Editing a nanobody against a Nocardia terrae STAS domain

The nanobody covers a surface of a STAS domain-containing protein from Nocardia terrae that is made of strands, neighboring helices and loops, including the C-terminal tail. All structures and outcomes here are computational predictions, not experimental measurements.

Target sequence: MKALVPIMITSRSARDQLSAAAISSNQPPRCAFTGELDICNCDSFRAQLSDSLPIGGALVVDLHAVTFFSLNALQVLLEVQRLAEVRQCDLMVVGSRCVDRVLDVTGAAAEFTLLHYIPN

Starting nanobody: EVQLLESGGGLVQAGDSLRLSCAASGRISRIYAMGWFRQAPGKEREFVAAIDLLIGSTYYADSVKGRFTISRDNAKNTVYLQMNSLKPEDTAIYYCAAKVILPRGQRTEFDDYDYWGQGTQVTVSS

Predicted structure:
């Protein structure tokens, strides 16, 4: 059984106590996902990305903890990329080994701005 | 091209504090992460700390957690490493590094930083 553990990360709500105005005021929203992205959860994947996608600005789609990335999930990501272009939003994708593999074998890597996870 | 310039290194006693600065110049608009690495004589370069400039998340090597703090000044395109409770083991050349957003479809290998400074020496005497 595959489970989607979606984490919606809003850029600002927890940061009032930090008083680091330069950091909190410039952060784009980030959507983070873990586990497997397949046909069983692609509707949820699509809904969360679409709901998070702003008009203008940017959205970070963080897939670094994704362990399986299906062609169905790739189609969702491509649809969201096209929507981002309509909304003039910079969509940025943080990949993982499996996500990068799917992008490479399908030739879809050219469609995305790809960022590297900042490891420790 | 991006240029990174470290400053703030020096000789201090164990237990002291020191703050390093890394000023970025040139085509800096596409920098999305900056970090600090260090290299002691005879050892491999190791990760110290990094900051994601898009969302503000910070990352630390286990050996420095609780003692070092990375931060940024958006107005000056400068990243800082505040180093507290310094130990002789912290003696090293400290390098600043930056990752940049590449054109669609381009990427480097994981853990690769695109630009590096020349380094600043930190020496902690016992």
């Amino acid at each position: 059984m595959k489970a989607l553990v979606p984490i919606m990360i809003t850029s600002r709500s927890a940061r009032d106590q930090l008083s680091a105005a330069a950091i909190s005021s410039n952060q784009p929203p980030r959507c983070a996902f873990t586990g497997e992205l397949d046909i069983c959860n692609c509707d949820s994947f699509r809904a969360q990305l679409s709901d998070s996608l702003p008009i203008g600005g940017a959205l970070v789609v963080d897939l670094h903890a994704v362990t399986f990335f299906s062609l169905n999930a790739l189609q969702v990501l491509l649809e969201v990329q096209r929507l981002a272009e309509v909304r003039q939003c910079d969509l940025m994708v943080v990949g993982s080994r499996c996500v990068d593999r799917v992008l490479d074998v399908t030739g879809a890597a050219a469609e995305f701005t790809l960022l590297h996870y900042i490891p420790n | 091209e991006v240029q990174l310039l470290e400053s703030g290194g020096g000789l201090v006693q164990a237990g002291d504090s020191l703050r390093l600065s890394c000023a970025a110049s040139g085509r800096i608009s596409r920098i999305y992460a900056m970090g600090w690495f260090r290299q002691a004589p005879g050892k491999e370069r190791e990760f110290v700390a990094a900051i994601d400039l898009l969302i503000g998340s910070t990352y630390y090597a286990d050996s420095v957690k609780g003692r070092f703090t990375i931060s940024r000044d958006n107005a000056k395109n400068t990243v800082y490493l505040q180093m507290n409770s310094l130990k002789p083991e912290d003696t090293a050349i400290y390098y600043c590094a930056a990752k940049v957003i590449l054109p669609r479809g381009q990427r480097t290998e994981f853990d690769d930083y695109d630009y590096w400074g020349q380094g600043t020496q930190v020496t902690v005497s016992s």

Residues are numbered sequentially along each chain, not by an antibody scheme. Edited residues always belong to the binder, and the partners they touch to the target. Each design is compared with its parent, the best design up to that point.

The first design changes serine 57 to glycine in CDR2. The starting nanobody has no reliable placement on the target, so Ser57 has no partners to name. The edit is favored by the calculation, and this design becomes the parent. Gly57 makes no lasting contact, so any benefit is probably indirect, perhaps through the backbone shapes that glycine allows.

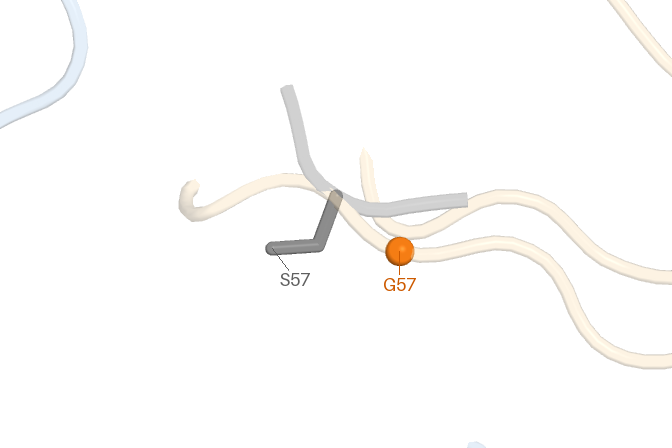
Serine 57 to glycine, with no target residue close enough to draw; close-ups show old side chains in gray, new ones in orange and target residues in blue. In every panel, a dashed line is a polar contact in that particular model; some don't hold up in repeat predictions, and the text doesn't count them.

Next come tyrosine 32 to arginine in CDR1 and phenylalanine 110 to leucine in CDR3. Tyr32 rests against the target's Leu115 and Ile118 and hydrogen bonds to the His116 backbone, while Phe110 lies against His116. The modelled interface deteriorates, and the parent stays. No dependable pose remains, possibly because the target's tail needs one or both aromatic rings.

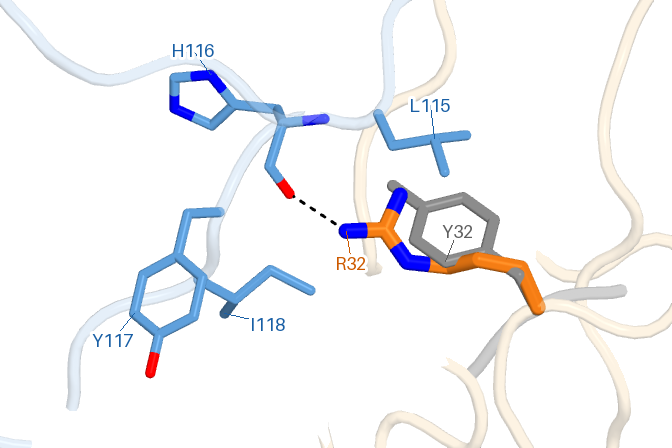
Tyrosine 32 to arginine, near target Leu115, His116 and Ile118.

Another design pairs isoleucine 55 to leucine in CDR2 with arginine 104 to lysine in CDR3. Ile55 touches the target's Arg30 and Val60. Arg104 forms salt bridges with Glu85 and Glu111, bonds to the Glu111 backbone and contacts Phe112 and Thr113, but sits near the like-charged Arg82. The pair is predicted to boost binding, and both edits are kept.

In a shifted pose, Leu55 meets Pro28 and makes a backbone hydrogen bond with Gln27. Lys104 keeps the Glu85 bridge and lies against Glu111 and Phe112, no longer close to Arg82. The binder's Lys99, Gly105 and Arg107 gain contacts with His116, Ala109 and Asp100, respectively. Relief of charge repulsion may help, though neither edit is tested alone.

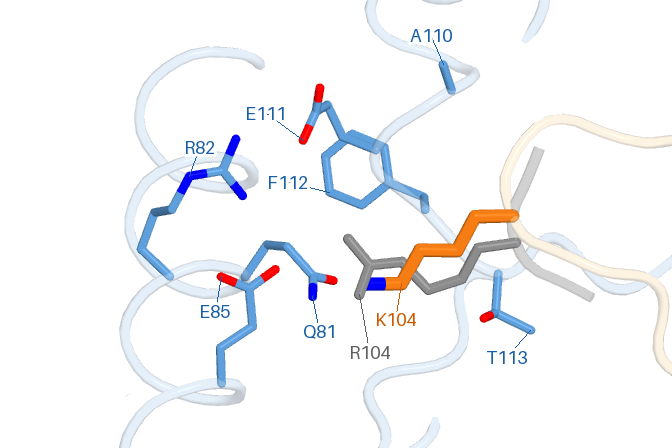
Arginine 104 to lysine, near target Arg82, Glu85, Glu111 and Phe112.

Lysine 104 to tryptophan then replaces the side chain that pairs with Glu85 and rests on Glu111 and Phe112. The modelled interaction gets much weaker, and lysine stays. The nanobody has no convincing placement. This single edit suggests that a bulky neutral ring cannot stand in for a flexible positive chain beside these glutamates.

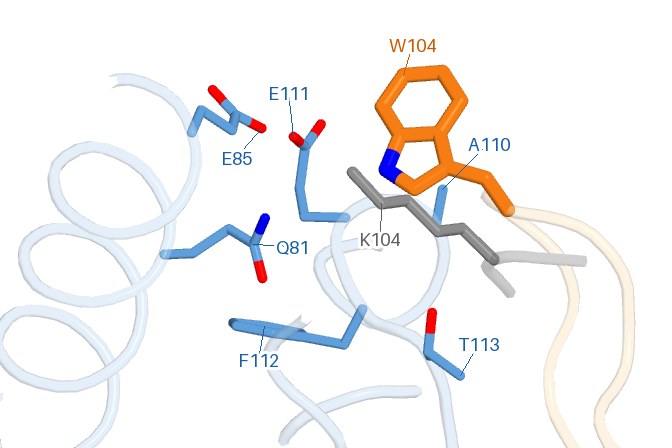
Lysine 104 to tryptophan, near target Glu85, Glu111 and Phe112.

Two neighbors in CDR3 change together, arginine 107 to serine and threonine 108 to glutamine. Arg107 lies against Asp100 and Leu114 and forms salt bridges with Asp100 and Asp104; Thr108 hydrogen bonds to His116. This design is disfavored by the calculation and set aside. Ser107 holds no steady contact, and Gln108 only leans on His116. As the pose moves, the binder's Leu55 gains Val60, but Gly105 loses its bond to Ala109. Serine is probably too short to reach the aspartates.

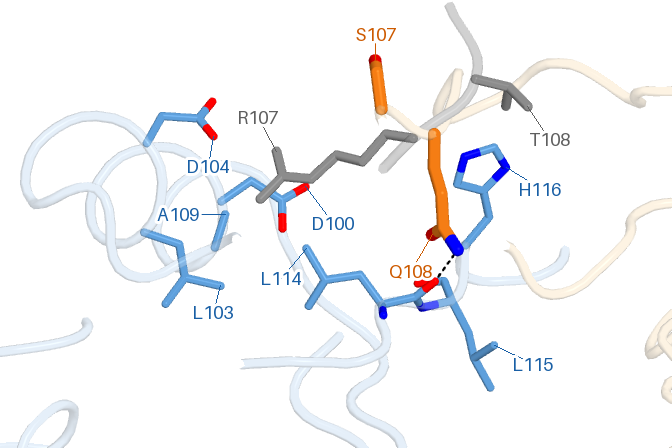
Arginine 107 to serine and threonine 108 to glutamine, near target Asp100, Asp104, Leu114 and His116.

The following design combines tyrosine 32 to lysine with glycine 105 to glutamate. Tyr32 contacts Leu115, His116 and Ile118, and Gly105 bonds backbone to backbone with Ala109 and Phe112. The combination is predicted to be strongly deleterious and is dropped. No reliable pose emerges. Lysine may suit the nonpolar tail poorly, and glutamate may crowd a close approach of the two backbones.

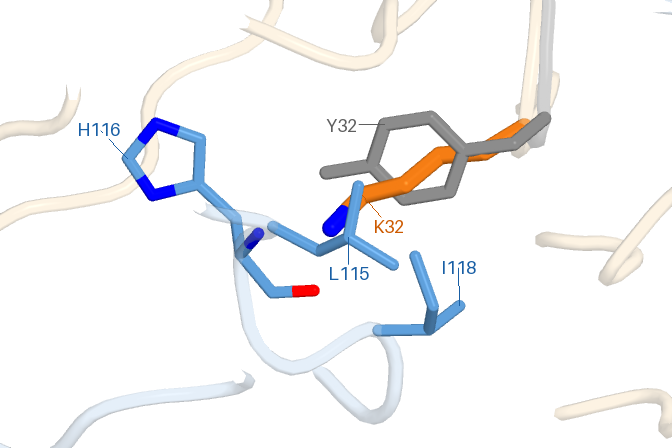
Tyrosine 32 to lysine, near target Leu115, His116 and Ile118.

Serine 29 to proline in CDR1 comes with isoleucine 101 to asparagine in CDR3. Ser29 has no regular partner, whereas Ile101 sits against Leu115. The modelled interface deteriorates sharply, leaving the parent in place. The binding arrangement becomes uncertain, perhaps because asparagine makes a hydrophobic contact polar or because proline constrains CDR1.

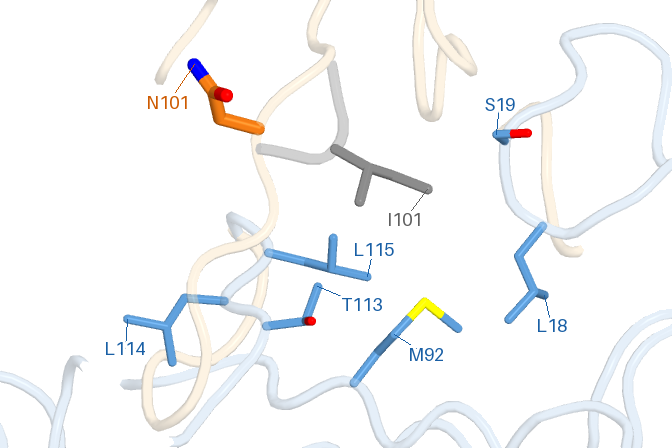
Isoleucine 101 to asparagine, near target Met92 and Leu115.

One design makes four edits: serine 29 to alanine, tyrosine 32 to threonine, leucine 55 to glutamate and lysine 104 to histidine. Ser29 has no steady contact, Tyr32 holds Leu115, His116 and Ile118, Leu55 meets Gln27 and Pro28, and Lys104 pairs with Glu85. The set is heavily disfavored by the calculation, and none is kept. With no credible pose and several contact sites altered at once, the loss cannot be assigned to one edit.

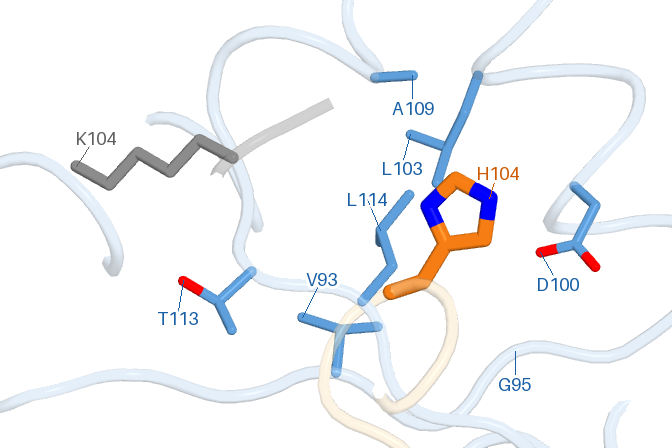
Lysine 104 to histidine, with target Asp100, Leu103, Ala109 and Thr113.

Tyrosine 32 to phenylalanine is next, together with leucine 54 to isoleucine in CDR2. Tyr32 touches Leu115 and Ile118 and bonds to the His116 backbone; Leu54 contacts Pro28 and Met92. The modelled interface improves, giving a new parent.

The pose shifts, with Phe32 on Leu115, and Ile54 against Pro28 and Leu115 and bonded through backbone to Gln27. The binder's Leu55 gives up its Gln27 bond and gains Val94, and Ala33 leaves Ile118. Its Tyr59 trades Pro119 for Asn120 and a bond to the Ile118 backbone. The hydroxyl at position 32 thus appears dispensable, and the gain may come from better overall nonpolar packing.

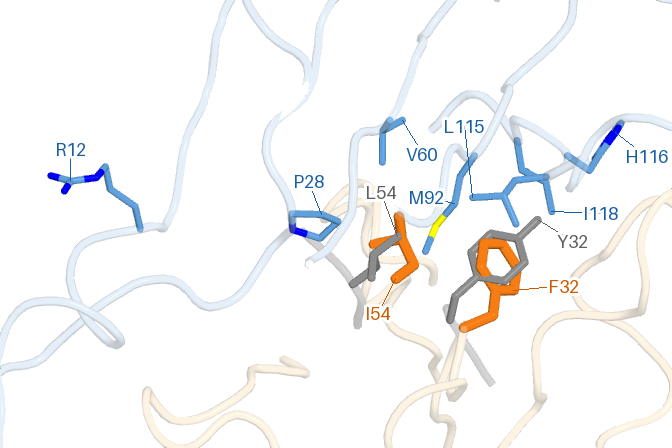
Leucine 54 to isoleucine and tyrosine 32 to phenylalanine, near target Pro28, Met92 and Leu115.

Aspartate 52 to asparagine in CDR2 accompanies arginine 107 to tyrosine. Asp52 has no lasting partner, while Arg107 bridges Asp100 and Asp104 and touches Leu114. These edits are predicted to be beneficial and carry forward. Asn52 also lacks steady contacts. Tyr107 lies across Asp100, Leu114 and His116 and hydrogen bonds to Asp104. Elsewhere, the binder's Leu55 gains Val60 and Glu109 bonds to His116, while Ile54 leaves Leu115. A long, flat hydrogen-bond donor seems able to serve at 107 without a charge.

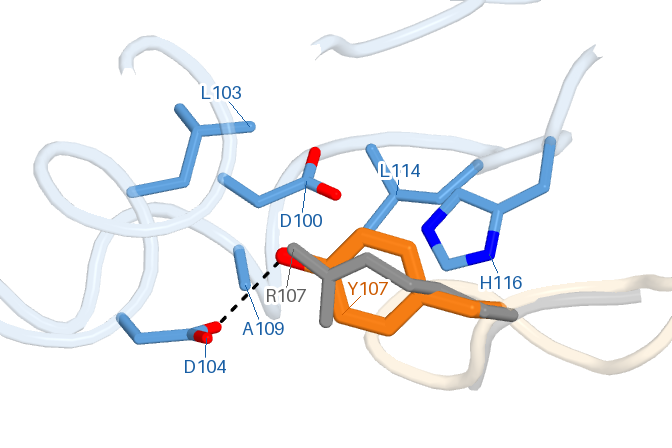
Arginine 107 to tyrosine, near target Asp100, Asp104, Leu114 and His116.

Now CDR3 takes glutamine 106 to tryptophan and tyrosine 107 to leucine. Gln106 only grazes Leu114, whereas Tyr107 covers Asp100, Leu114 and His116 and bonds to Asp104. The design is predicted to diminish binding greatly and is discarded. It finds no dependable placement. Leucine offers the aspartates no hydrogen bond, though tryptophan's bulk could also interfere.

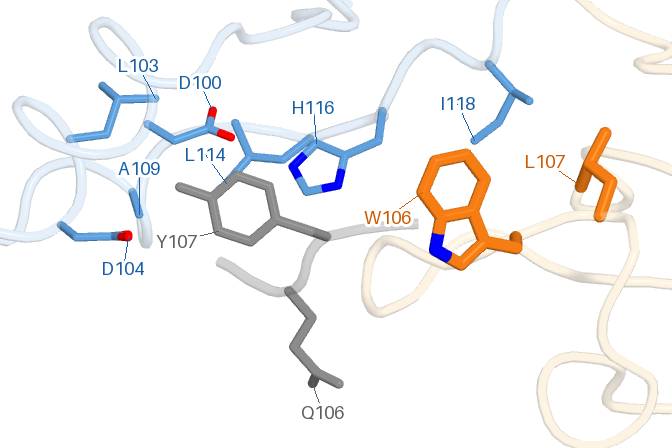
Tyrosine 107 to leucine and glutamine 106 to tryptophan, near target Asp100, Asp104 and Leu114.

Leucine 53 to valine in CDR2 is tried with tyrosine 107 to valine. Leu53 brushes Asn26 and Gln27, and Tyr107 has the contacts just described. The modelled interaction gets far weaker, so the parent stands. The pose is unresolved. Valine at 107 is short and nonpolar, a likely mismatch for the aspartates, although the edit at 53 may contribute.

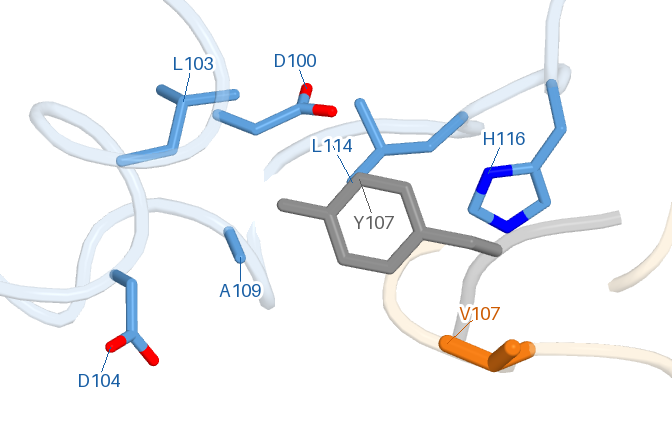
Tyrosine 107 to valine, near target Asp100, Asp104 and Leu114.

The next pair is glycine 57 to histidine and lysine 104 to methionine. Gly57 makes only glancing contact with Asn120, and Lys104 pairs with Glu85 beside Glu111 and Phe112. The calculation strongly disfavors the pair, and neither is retained. No trustworthy pose results. Methionine resembles lysine in shape but cannot form the salt bridge, and histidine may restrict CDR2.

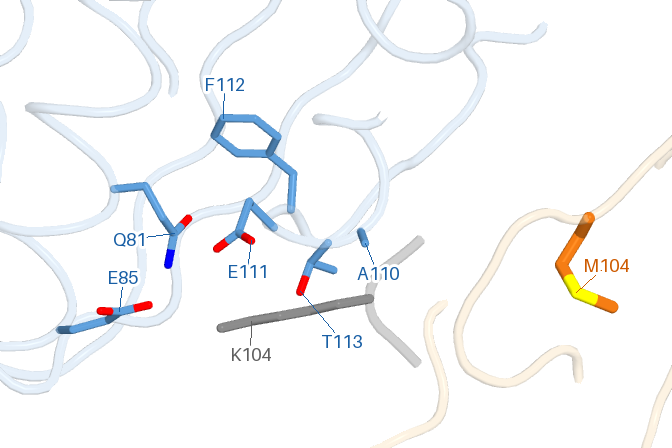
Lysine 104 to methionine, near target Glu85, Glu111 and Phe112.

Another design combines tyrosine 59 to tryptophan in CDR2 with glutamine 106 to lysine, tyrosine 107 to arginine and glutamate 109 to aspartate in CDR3. Tyr59 touches Ile118 and Asn120 and bonds to the Ile118 backbone, and Gln106 grazes Leu114. Tyr107 covers Asp100, Leu114 and His116 and bonds to Asp104, while Glu109 bonds to His116. The modelled interaction gets stronger, and this becomes the parent.

Trp59 spans Ile118, Pro119 and Asn120, bonding to the Pro119 backbone. Arg107 keeps tyrosine's packing partners and restores the salt bridges to Asp100 and Asp104. Lys106 still only skims Leu114, Asp109 touches His116 without the hydrogen bond, and the binder's Thr108 leaves Leu115. The broader ring and renewed charge pairing are plausible contributors, but neither is isolated.

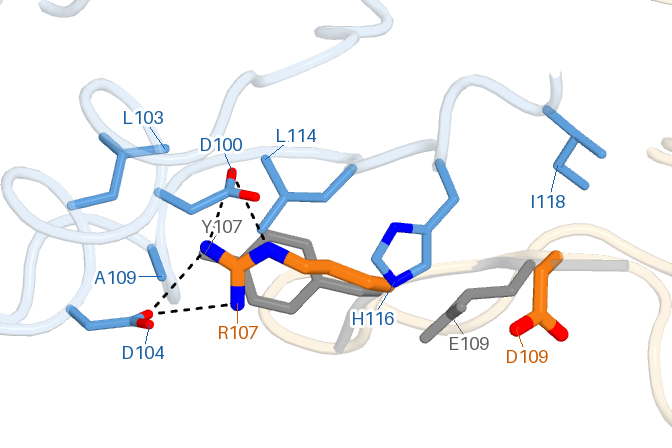
Tyrosine 107 to arginine and glutamate 109 to aspartate, near target Asp100, Asp104 and His116.

Glycine 57 to tyrosine is then joined by isoleucine 101 to tyrosine. Gly57 lies just within reach of Asn120, and Ile101 sits against Met92 and Leu115. The modelled interface deteriorates severely, and the parent is unchanged. The nanobody cannot be placed with confidence; a large ring may not fit at one or both sites.

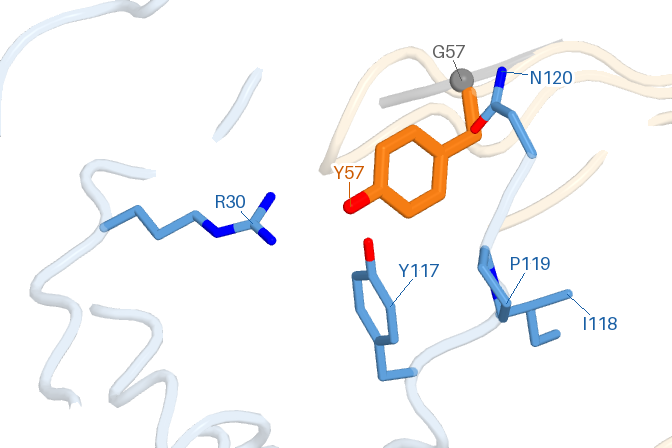
Glycine 57 to tyrosine, near target Ile118, Pro119 and Asn120.

Arginine 30 to isoleucine in CDR1 comes with tryptophan 59 to arginine. The binder's Arg30 forms a salt bridge with Asp90, and Trp59 covers Ile118 through Asn120. The edits are predicted to be highly deleterious and are dropped. No firm pose remains, which could reflect the missing charge pair, the missing ring on the tail, or both.

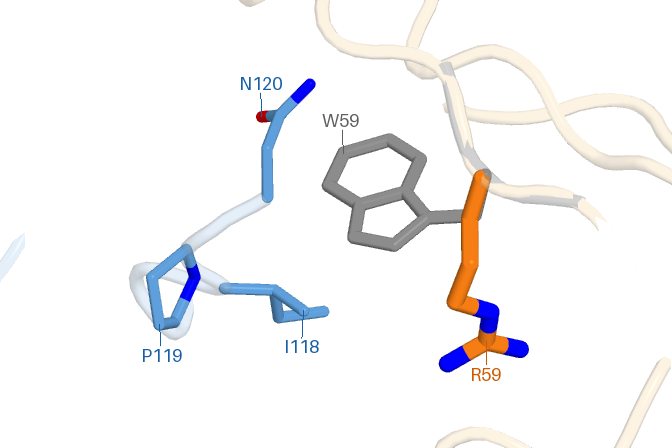
Tryptophan 59 to arginine, near target Ile118, Pro119 and Asn120.

Glycine 57 to serine is combined with arginine 107 to lysine. Gly57 skims Asn120, while Arg107 bridges Asp100 and Asp104 and rests on Leu114 and His116. Predicted binding is greatly diminished, and the parent stays. The pose is again uncertain. Lysine lacks arginine's flat tip, but serine at 57 reverses an edit that helped on its own, so lysine need not be responsible.

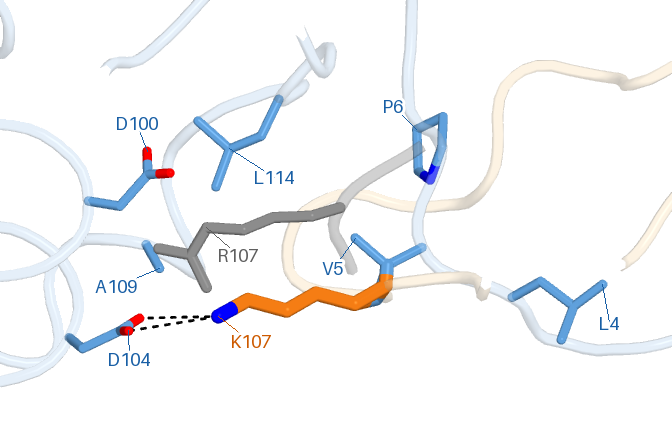
Arginine 107 to lysine, near target Asp100, Asp104 and Leu114.

The best design overall is the one that introduces Trp59. It has a confident modelled interface and is predicted to bind far better than the start, from which it differs by Phe32, Asn52, Ile54, Leu55, Gly57, Trp59, Lys104, Lys106 and Asp109.

Final nanobody: EVQLLESGGGLVQAGDSLRLSCAASGRISRIFAMGWFRQAPGKEREFVAAINLILGGTWYADSVKGRFTISRDNAKNTVYLQMNSLKPEDTAIYYCAAKVILPKGKRTDFDDYDYWGQGTQVTVSS

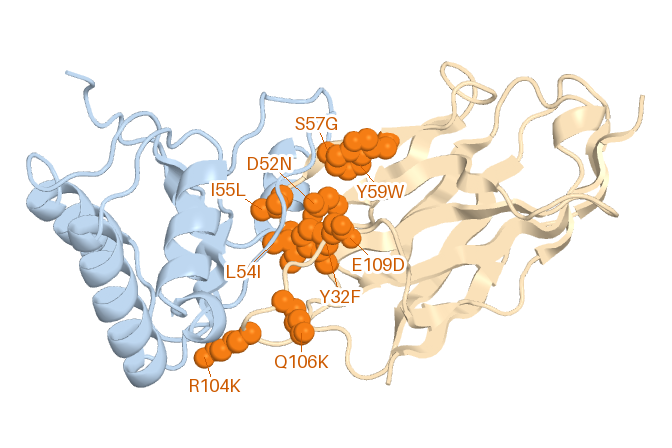
The whole final complex, with the target pale blue, the binder pale orange and side chains that differ from the start as orange spheres.

For this target, the predictions favor a nonpolar center flanked by charge pairs. The binder's Phe32, Leu55 and Ile101 gather on the target's Leu115, with Leu55 also reaching Val60 and Val94, Ile101 reaching Met92, and Ile54 resting on Pro28. Aromatic residues at binder positions 59 and 110 cover the tail around Ile118. Toward the target's acidic residues, the favored designs present lysine at 104 for Glu85, arginine or tyrosine at 107 for Asp100 and Asp104, and arginine at 30 for Asp90. They also keep glycine at 57, which hardly touches the target, and Gly105 and Thr108, whose backbones bond to the target's between Ala109 and His116.

The predictions argue against losing the ring at 32 or 59, the positive charge at 104, the medium-sized hydrophobe at 101 or the long hydrogen-bond donor at 107, and against adding side chains at 57 or 105. Only glycine at 57 and tryptophan at 104 are tested alone, so the other preferences are inferred from edits made in combination.